# Nanobody replacements against a Mammaliicoccus topology modulation protein

The target is a topology modulation protein from Mammaliicoccus.

Target sequence: MKQRIMVIGCPGSGKSTLSNKLHNNLGIPLYHLDEIKWQNSNKTIDSETFEEILKNIIQLDEWIIDGNYNSTLELRMKKADIVIWLNYSRAICIFRVFKRFLQSFYRKSEGGNPKRVSWSFIKFVWNFKDNHDKRLLDLKDKYSNQNEWIILKSKYDTKLFCDKLQES

Starting nanobody, numbered sequentially along the chain: QVQLQESGGGLVQAGGSLRLSCAASGSNRLLLKVGWYRQAPGKLRELVAAIKSARNIKYADSVKGRFTISRDNAKNTVYLQMNSLKAEDTAVYYCNAHVLSFLDTEDYWGQGTQVTVSS

Co-folded model of the target and the binder:
Amino acid sequence: MKQRIMVIGCPGSGKSTLSNKLHNNLGIPLYHLDEIKWQNSNKTIDSETFEEILKNIIQLDEWIIDGNYNSTLELRMKKADIVIWLNYSRAICIFRVFKRFLQSFYRKSEGGNPKRVSWSFIKFVWNFKDNHDKRLLDLKDKYSNQNEWIILKSKYDTKLFCDKLQES
Amino acid sequence: QVQLQESGGGLVQAGGSLRLSCAASGSNRLLLKVGWYRQAPGKLRELVAAIKSARNIKYADSVKGRFTISRDNAKNTVYLQMNSLKAEDTAVYYCNAHVLSFLDTEDYWGQGTQVTVSS
């Protein structure tokens, strides 16, 4: 049966964790946009090649694609049957992004400048969520007759969703 | 809304074979699994086979080795191949789709198709 699933949400919201659980329970191929963009740890592919790969994937009968990448958001949404949005509060999104940033510094602790996590970075993340959410809501209105939206507003909602997924 | 249409039931001699089909339409729901249940007169409805993926399939013990569930994603169809049929396989067979709708689960059922195995 055709199931084409988008997983979107703020950075650090747990998209990949949810996407892996979907893949493991449903057996549907999982594509991480970050992994497609990065051919290896050192190199990204160009935007035209990235979009061409994505266009080929979305023509398939089954896929799970996790990732935001606003420039290709509508392309995926035209083909999606299900859109899962990890829409946590702004404070939680900022905290999770900040936590991942610090964990990256801790693991690579060579001489980064931890003092450079600045008000401008926090302000950027704050404003990004507003603009991103508005665009998503506009697209939801545009495509709501084609796809089902599942909006998970908290880690509790996400945990309950995953528990229900596994119980079946 | 998910709509399920069964076909392929009928009368068959013991030891014979039938192939049931369940076509899904109208679905824009997250399908957790699709399966076949059966109900004989005076008995409770029981699971026959369920499929989540090619690698996640369950069968009732009474049908293991005789029945095979499969799916064709392009046709939105799930099949039940029934071989070595026995009189006790006589029942109404129902297609079921188990879906996750937000934070709750729902079941959609077909109308049922009669399978009758004569001795």
């Amino acid at each position: 049966m055709k199931q084409r699933i988008m997983v979107i949400g703020c950075p650090g919201s747990g998209k990949s964790t949810l996407s892996n659980k979907l893949h493991n329970n449903l057996g549907i191929p999982l594509y991480h946009l970050d992994e497609i963009k990065w051919q290896n740890s050192n190199k990204t592919i160009d935007s035209e090649t990235f979009e061409e790969i994505l266009k080929n994937i979305i023509q398939l009968d089954e896929w799970i694609i996790d990732g935001n990448y606003n420039s290709t958001l509508e392309l995926r949404m035209k083909k999606a049957d299900i859109v899962i949005w990890l829409n946590y509060s702004r404070a939680i999104c900022i905290f999770r992004v900040f936590k991942r940033f610090l964990q990256s510094f801790y693991r690579k602790s060579e001489g980064g400048n931890p003092k450079r996590v600045s008000w401008s970075f926090i302000k950027f993340v704050w404003n990004f969520k507003d603009n991103h959410d508005k665009r998503l809501l506009d697209l939801k209105d545009k495509y709501s007759n084609q796809n089902e939206w599942i909006i998970l507003k908290s880690k509790y909602d996400t945990k309950l969703f995953c528990d229900k997924l596994q119980e079946s | 809304q998910v709509q399920l249409q069964e076909s392929g039931g009928g009368l068959v001699q013991a030891g014979g074979s039938l192939r049931l089909s369940c076509a899904a339409s109208g679905s824009n729901r997250l399908l957790l699994k699709v399966g076949w249940y059966r109900q004989a007169p005076g008995k409770l409805r029981e699971l026959v086979a369920a499929i989540k993926s090619a690698r996640n399939i369950k069968y009732a013990d009474s049908v293991k080795g005789r029945f095979t569930i499969s799916r064709d994603n392009a046709k939105n169809t799930v099949y039940l191949q029934m071989n070595s049929l026995k009189a006790e396989d006589t029942a109404v067979y129902y297609c079921n789709a188990h879906v996750l709708s937000f934070l709750d689960t729902e079941d959609y059922w077909g109308q049922g198709t009669q399978v009758t195995v004569s001795s």

All structures and binding effects here are computed rather than measured, and may be mistaken.

## F to W at position 102

The binder's F102, in CDR3, only grazes the target's I150, I151 and F161. What happens with a larger ring here?

Predicted affinity is far lower, and the starting design remains the incumbent, the best so far. The variant cannot be placed reliably on the target. Tryptophan may be too bulky for this spot, though there are no contacts to confirm that.

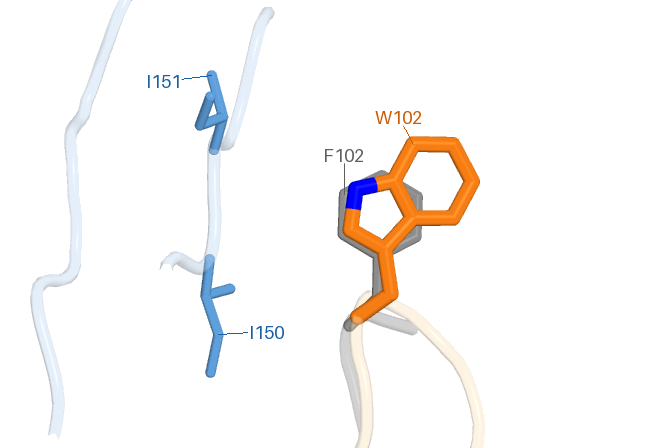
F to W at position 102 near target I150 and I151, with the old side chain gray, the new one orange and target residues blue. Dashes in these pictures mark polar contacts in a single prediction; the text follows the consensus of the predictions, so the two can differ.

## K to N at position 52

In CDR2, the binder's K52 brushes target N25, L26 and S168. Can a shorter, neutral side chain do the same job?

The replacement is expected to hurt badly and is dropped. No dependable complex emerges, so the cause is uncertain, but lysine's reach or charge may matter more than its light contacts suggest.

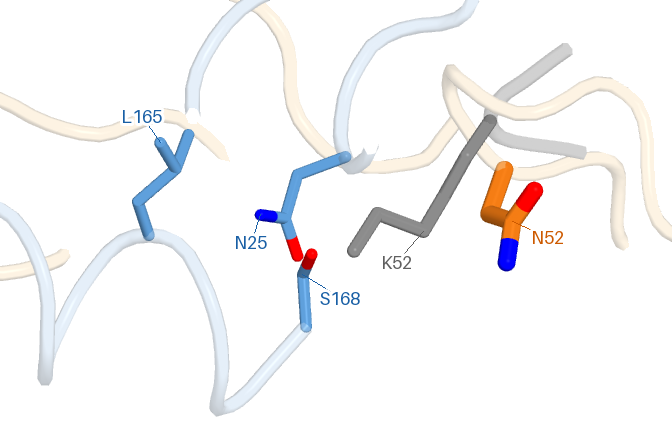
K to N at position 52, with target N25, L165 and S168.

## S to N at position 53

The binder's S53, also in CDR2, rests against G27 in a target loop. How does an amide compare with the small hydroxyl?

It is expected to enhance affinity, and this variant becomes the incumbent. N53 keeps the G27 contact, adds L26 and hydrogen-bonds to the backbone of target N25. Elsewhere, binder K52 now touches and hydrogen-bonds to target S168, and binder N73 gains a backbone hydrogen bond with target K2. The longer polar side chain probably reaches a partner that serine cannot.

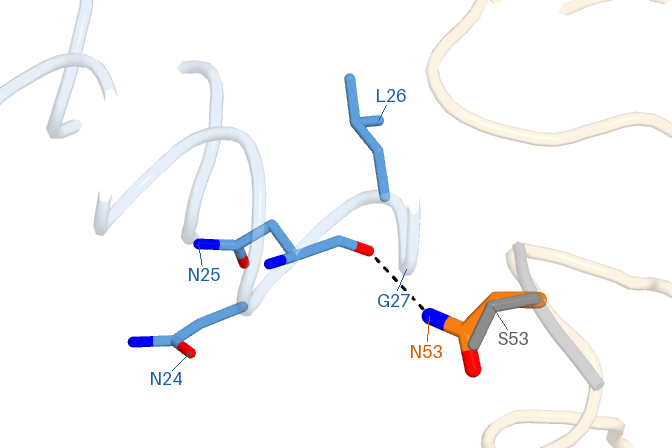
S to N at position 53, with target N24, N25, L26 and G27.

## L to I at position 32

In the incumbent, CDR1 residue L32 lies against the target's L165 and S168. Does the branching of this side chain matter?

Predicted affinity is about the same, so L32 stays. Isoleucine keeps S168 and trades L165 for target L26, and one hydrophobic contact plausibly makes up for the other.

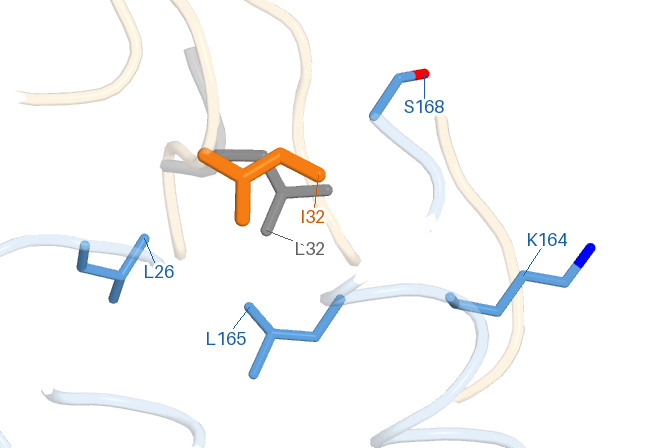
L to I at position 32, with target L26, K164, L165 and S168.

## L to P at position 32

What if the same binder leucine, touching target L165 and S168, gives way to proline?

This is expected to reduce affinity sharply, and the incumbent stands. P32 touches only S168. Binder R29, L30 and K33 gain contacts, but binder K52 and N73 lose hydrogen bonds to target S168 and the M1 backbone, and binder L103 leaves target F161. Proline likely reaches too little hydrophobic surface and may also distort the loop.

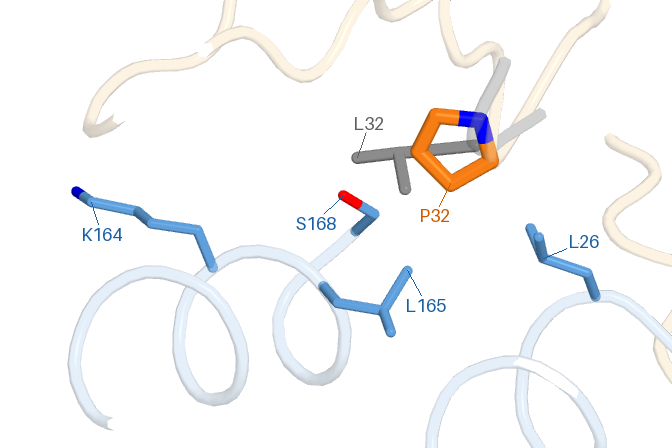
L to P at position 32, with target L26, K164, L165 and S168.

## L to H at position 32 and N to W at position 53

Binder L32 contacts target L165 and S168, while binder N53 touches L26 and G27 and hydrogen-bonds to the N25 backbone. How do aromatic rings fare at both positions?

Together they are expected to hurt greatly, and neither is kept. The modelled complex is too uncertain to read. Crowding or loss of the hydrogen bond could be responsible, but neither replacement can be blamed individually.

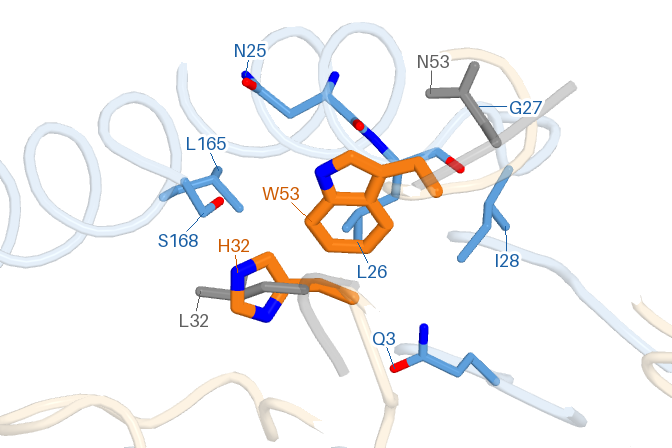
L to H at position 32 and N to W at position 53, laid onto the earlier design's pose, with target Q3, N25, L26, G27, I28, L165 and S168.

## V to A at position 99 and F to T at position 102

In CDR3, the incumbent's V99 has no consistent target contact, and its F102 now leans on target L152. What comes of shrinking both?

The pair is expected to help, and both replacements enter the incumbent. A99 still has no lasting contact, and T102 only skims target I150, I151, L152 and F161. Binder R29 gains contact with target E148, while binder K52 and L103 lose packing against S168 and F161, respectively. These shifts do not clearly explain the gain. Smaller side chains may let the loop settle differently, but the credit cannot be divided between them.

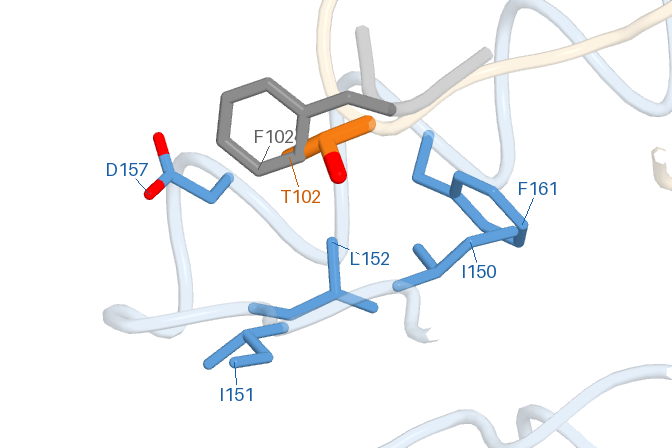
F to T at position 102, with target I150, I151, L152, D157 and F161.

## L to H at position 31

The binder's L31, in CDR1, sits against target M1 and makes a backbone hydrogen bond to Q3. Can histidine stand in?

Predicted affinity falls steeply, so leucine is retained. H31 keeps both interactions, and binder K52 even regains its packing against target S168, so the contacts do not account for the loss. A polar ring may simply suit methionine less well than leucine does.

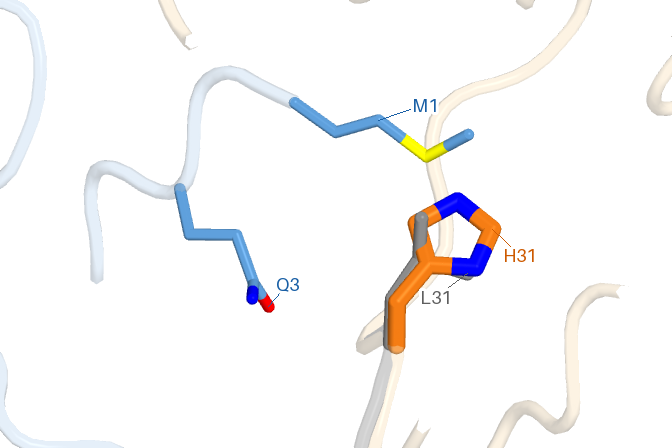
L to H at position 31, with target M1 and Q3.

## D to S at position 104

CDR3 residue D104 forms a salt bridge with K164 on a target helix. What does removing the binder's charge do?

The replacement is expected to leave affinity essentially unchanged, and the incumbent keeps D104. Serine makes only faint contact with K164. The bridge may be worth little, as often happens when water competes for both charges.

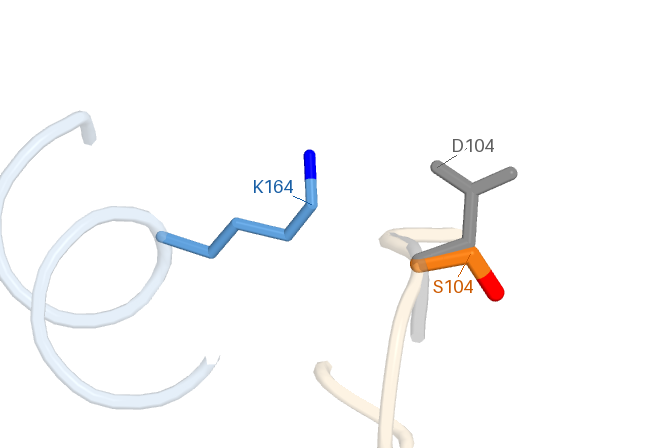
D to S at position 104, with target K164.

## T to Y at position 102

The incumbent's T102 lightly touches target I150, I151, L152 and F161. How does a ring bearing a hydroxyl compare?

Predicted affinity holds level, and T102 stays. Tyrosine lies against target L152 and hydrogen-bonds to D157, and binder L103 regains target F161. The cost of fitting the ring may offset these additions. Position 102 appears to accept quite different sizes, although tryptophan fared badly in the starting design.

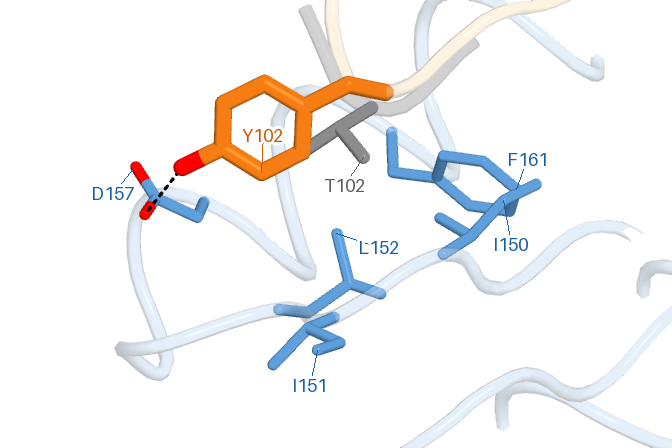
T to Y at position 102, with target I150, I151, L152, D157 and F161.

## K to S at position 52

Binder K52 makes only glancing contact with target N25, L26 and S168 in the incumbent. What is the effect of a small hydroxyl side chain?

Serine is expected to reduce affinity and is not adopted. It still brushes N25 and L26 but no longer reaches S168, and neighboring binder N53 loses target G27. As with asparagine here, the likely drawback is losing length or positive charge near the end of the target chain.

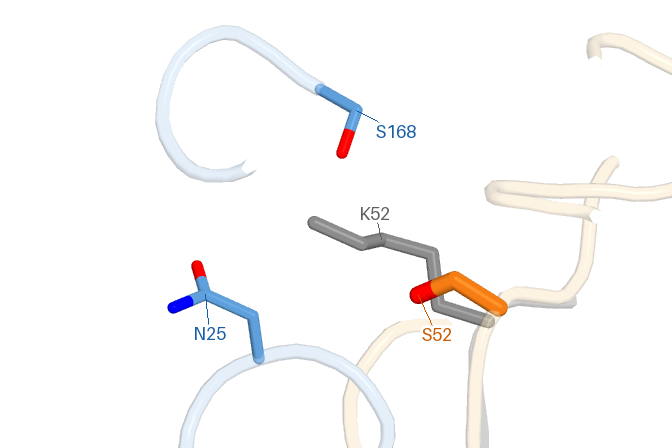
K to S at position 52, with target N25 and S168.

## N to L at position 53

The binder's N53 currently nestles against target L26 and G27. What does a hydrophobic side chain of similar size do here?

Predicted affinity is much lower, and N53 remains. Leucine leaves both residues and touches target Q3 instead. Since asparagine also outdid serine, this site probably favors a side chain both long and polar enough to meet the target backbone.

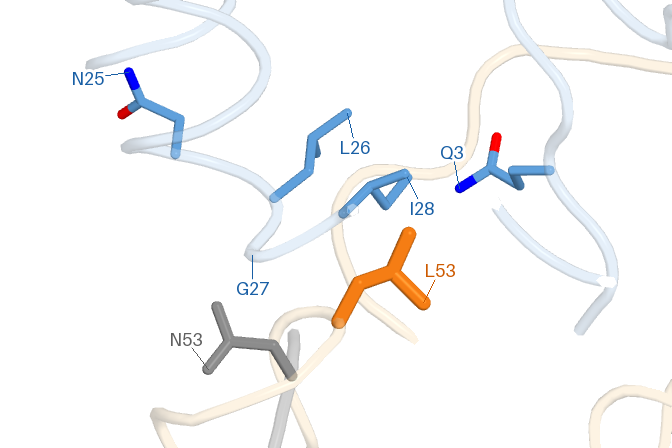
N to L at position 53, with target Q3, N25, L26, G27 and I28.

## S to N at position 101

In CDR3, binder S101 just grazes target F161. Does an amide change anything?

It is expected neither to help nor to hurt, so serine stays. N101 has the same marginal contact, which suggests that neither side chain contributes much.

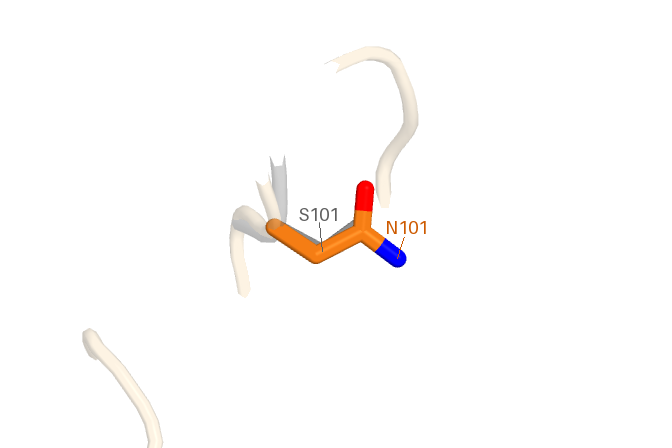
S to N at position 101, with no target residue close enough to be drawn.

## L to K at position 100

CDR3 residue L100 fits against F161, K164 and L165 on the target helix. Can lysine's long chain take its place?

A large drop in affinity is predicted, and the incumbent is unchanged. K100 keeps F161 and K164 but loses L165, while binder T102 gains packing against target I150. Lysine probably fares poorly because it brings a positive charge onto a hydrophobic patch, beside the target's own K164.

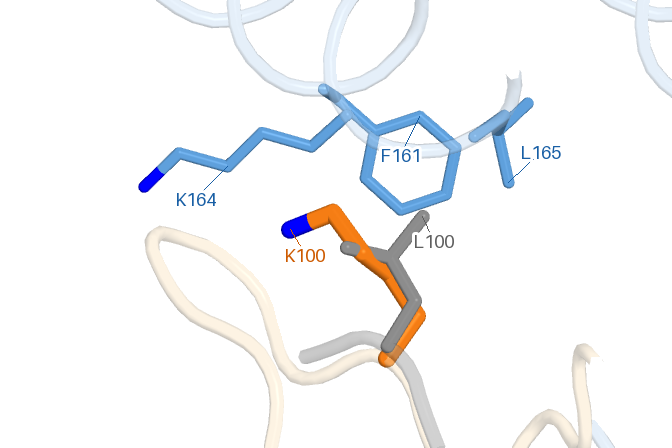
L to K at position 100, with target F161, K164 and L165.

## L to D at position 31

Binder L31 touches target M1 and hydrogen-bonds through the backbone to Q3. How does a short, acidic side chain fare?

Aspartate is expected to hurt severely and is set aside. The variant has no trustworthy placement on the target. Together with the histidine result, this suggests that position 31 needs a nonpolar side chain beside M1.

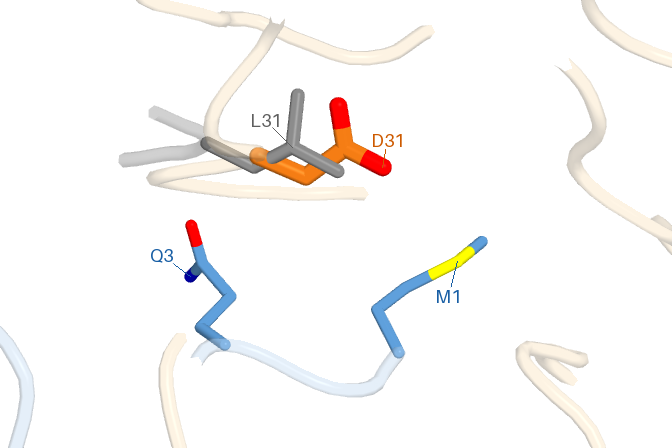
L to D at position 31, laid onto the earlier design's pose, with target M1 and Q3.

## N to P at position 28

In CDR1, binder N28 touches target D81 and hydrogen-bonds to the backbone of Q146. What follows from putting proline here?

Predicted affinity is higher, and the variant becomes the incumbent. P28 gives up the hydrogen bond but rests against both D81 and Q146. Its ring may fit this surface well while stiffening the loop in a useful shape.

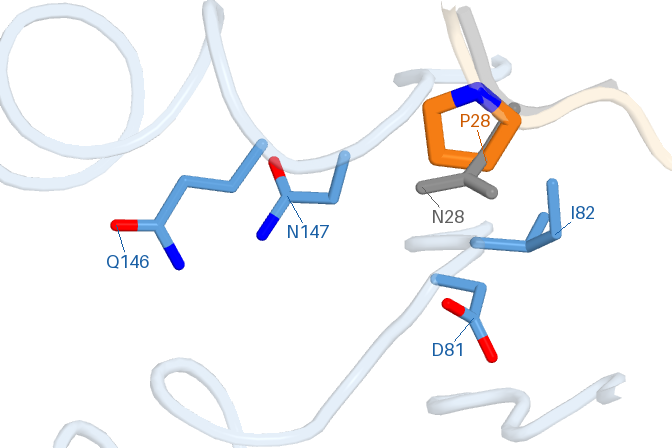
N to P at position 28, with target D81, I82, Q146 and N147.

## The resulting design

The best design overall carries N to P at position 28, S to N at position 53, V to A at position 99 and F to T at position 102. Its predicted affinity is far higher than that of the start, and its interface is modelled with confidence.

Final sequence: QVQLQESGGGLVQAGGSLRLSCAASGSPRLLLKVGWYRQAPGKLRELVAAIKNARNIKYADSVKGRFTISRDNAKNTVYLQMNSLKAEDTAVYYCNAHALSTLDTEDYWGQGTQVTVSS

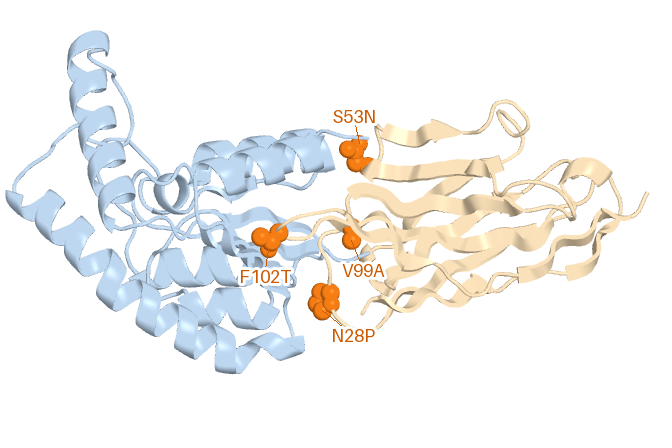
The whole final complex, with the target pale blue, the binder pale orange and side chains that differ from the start as orange spheres.

## What this target wants from a binder

The predictions favor hydrophobic side chains at the center of the interface: binder L31 against target M1, L100 against F161, K164 and L165, and leucine or isoleucine at binder position 32. Binder L30, never varied, covers target I5, I82, I150 and F161.

Around these, they favor proline at binder position 28, a long, positive lysine at 52 and asparagine at 53, which hydrogen-bonds to the target's N25 backbone. Binder R29 and R71 form salt bridges with target E148 and E62, and framework residues N73 and N76 hydrogen-bond to the start of the target chain, though none of these is varied.

In CDR3, alanine at 99 and threonine at 102 are favored as a pair. There is latitude for tyrosine at 102, asparagine at 101 and serine at 104, so an extra hydrogen bond or salt bridge need not raise predicted affinity.

The predictions argue against polar or charged side chains at binder position 31, lysine at 100, proline at 32, short neutral residues at 52, leucine at 53, tryptophan at 102, and histidine at 32 combined with tryptophan at 53.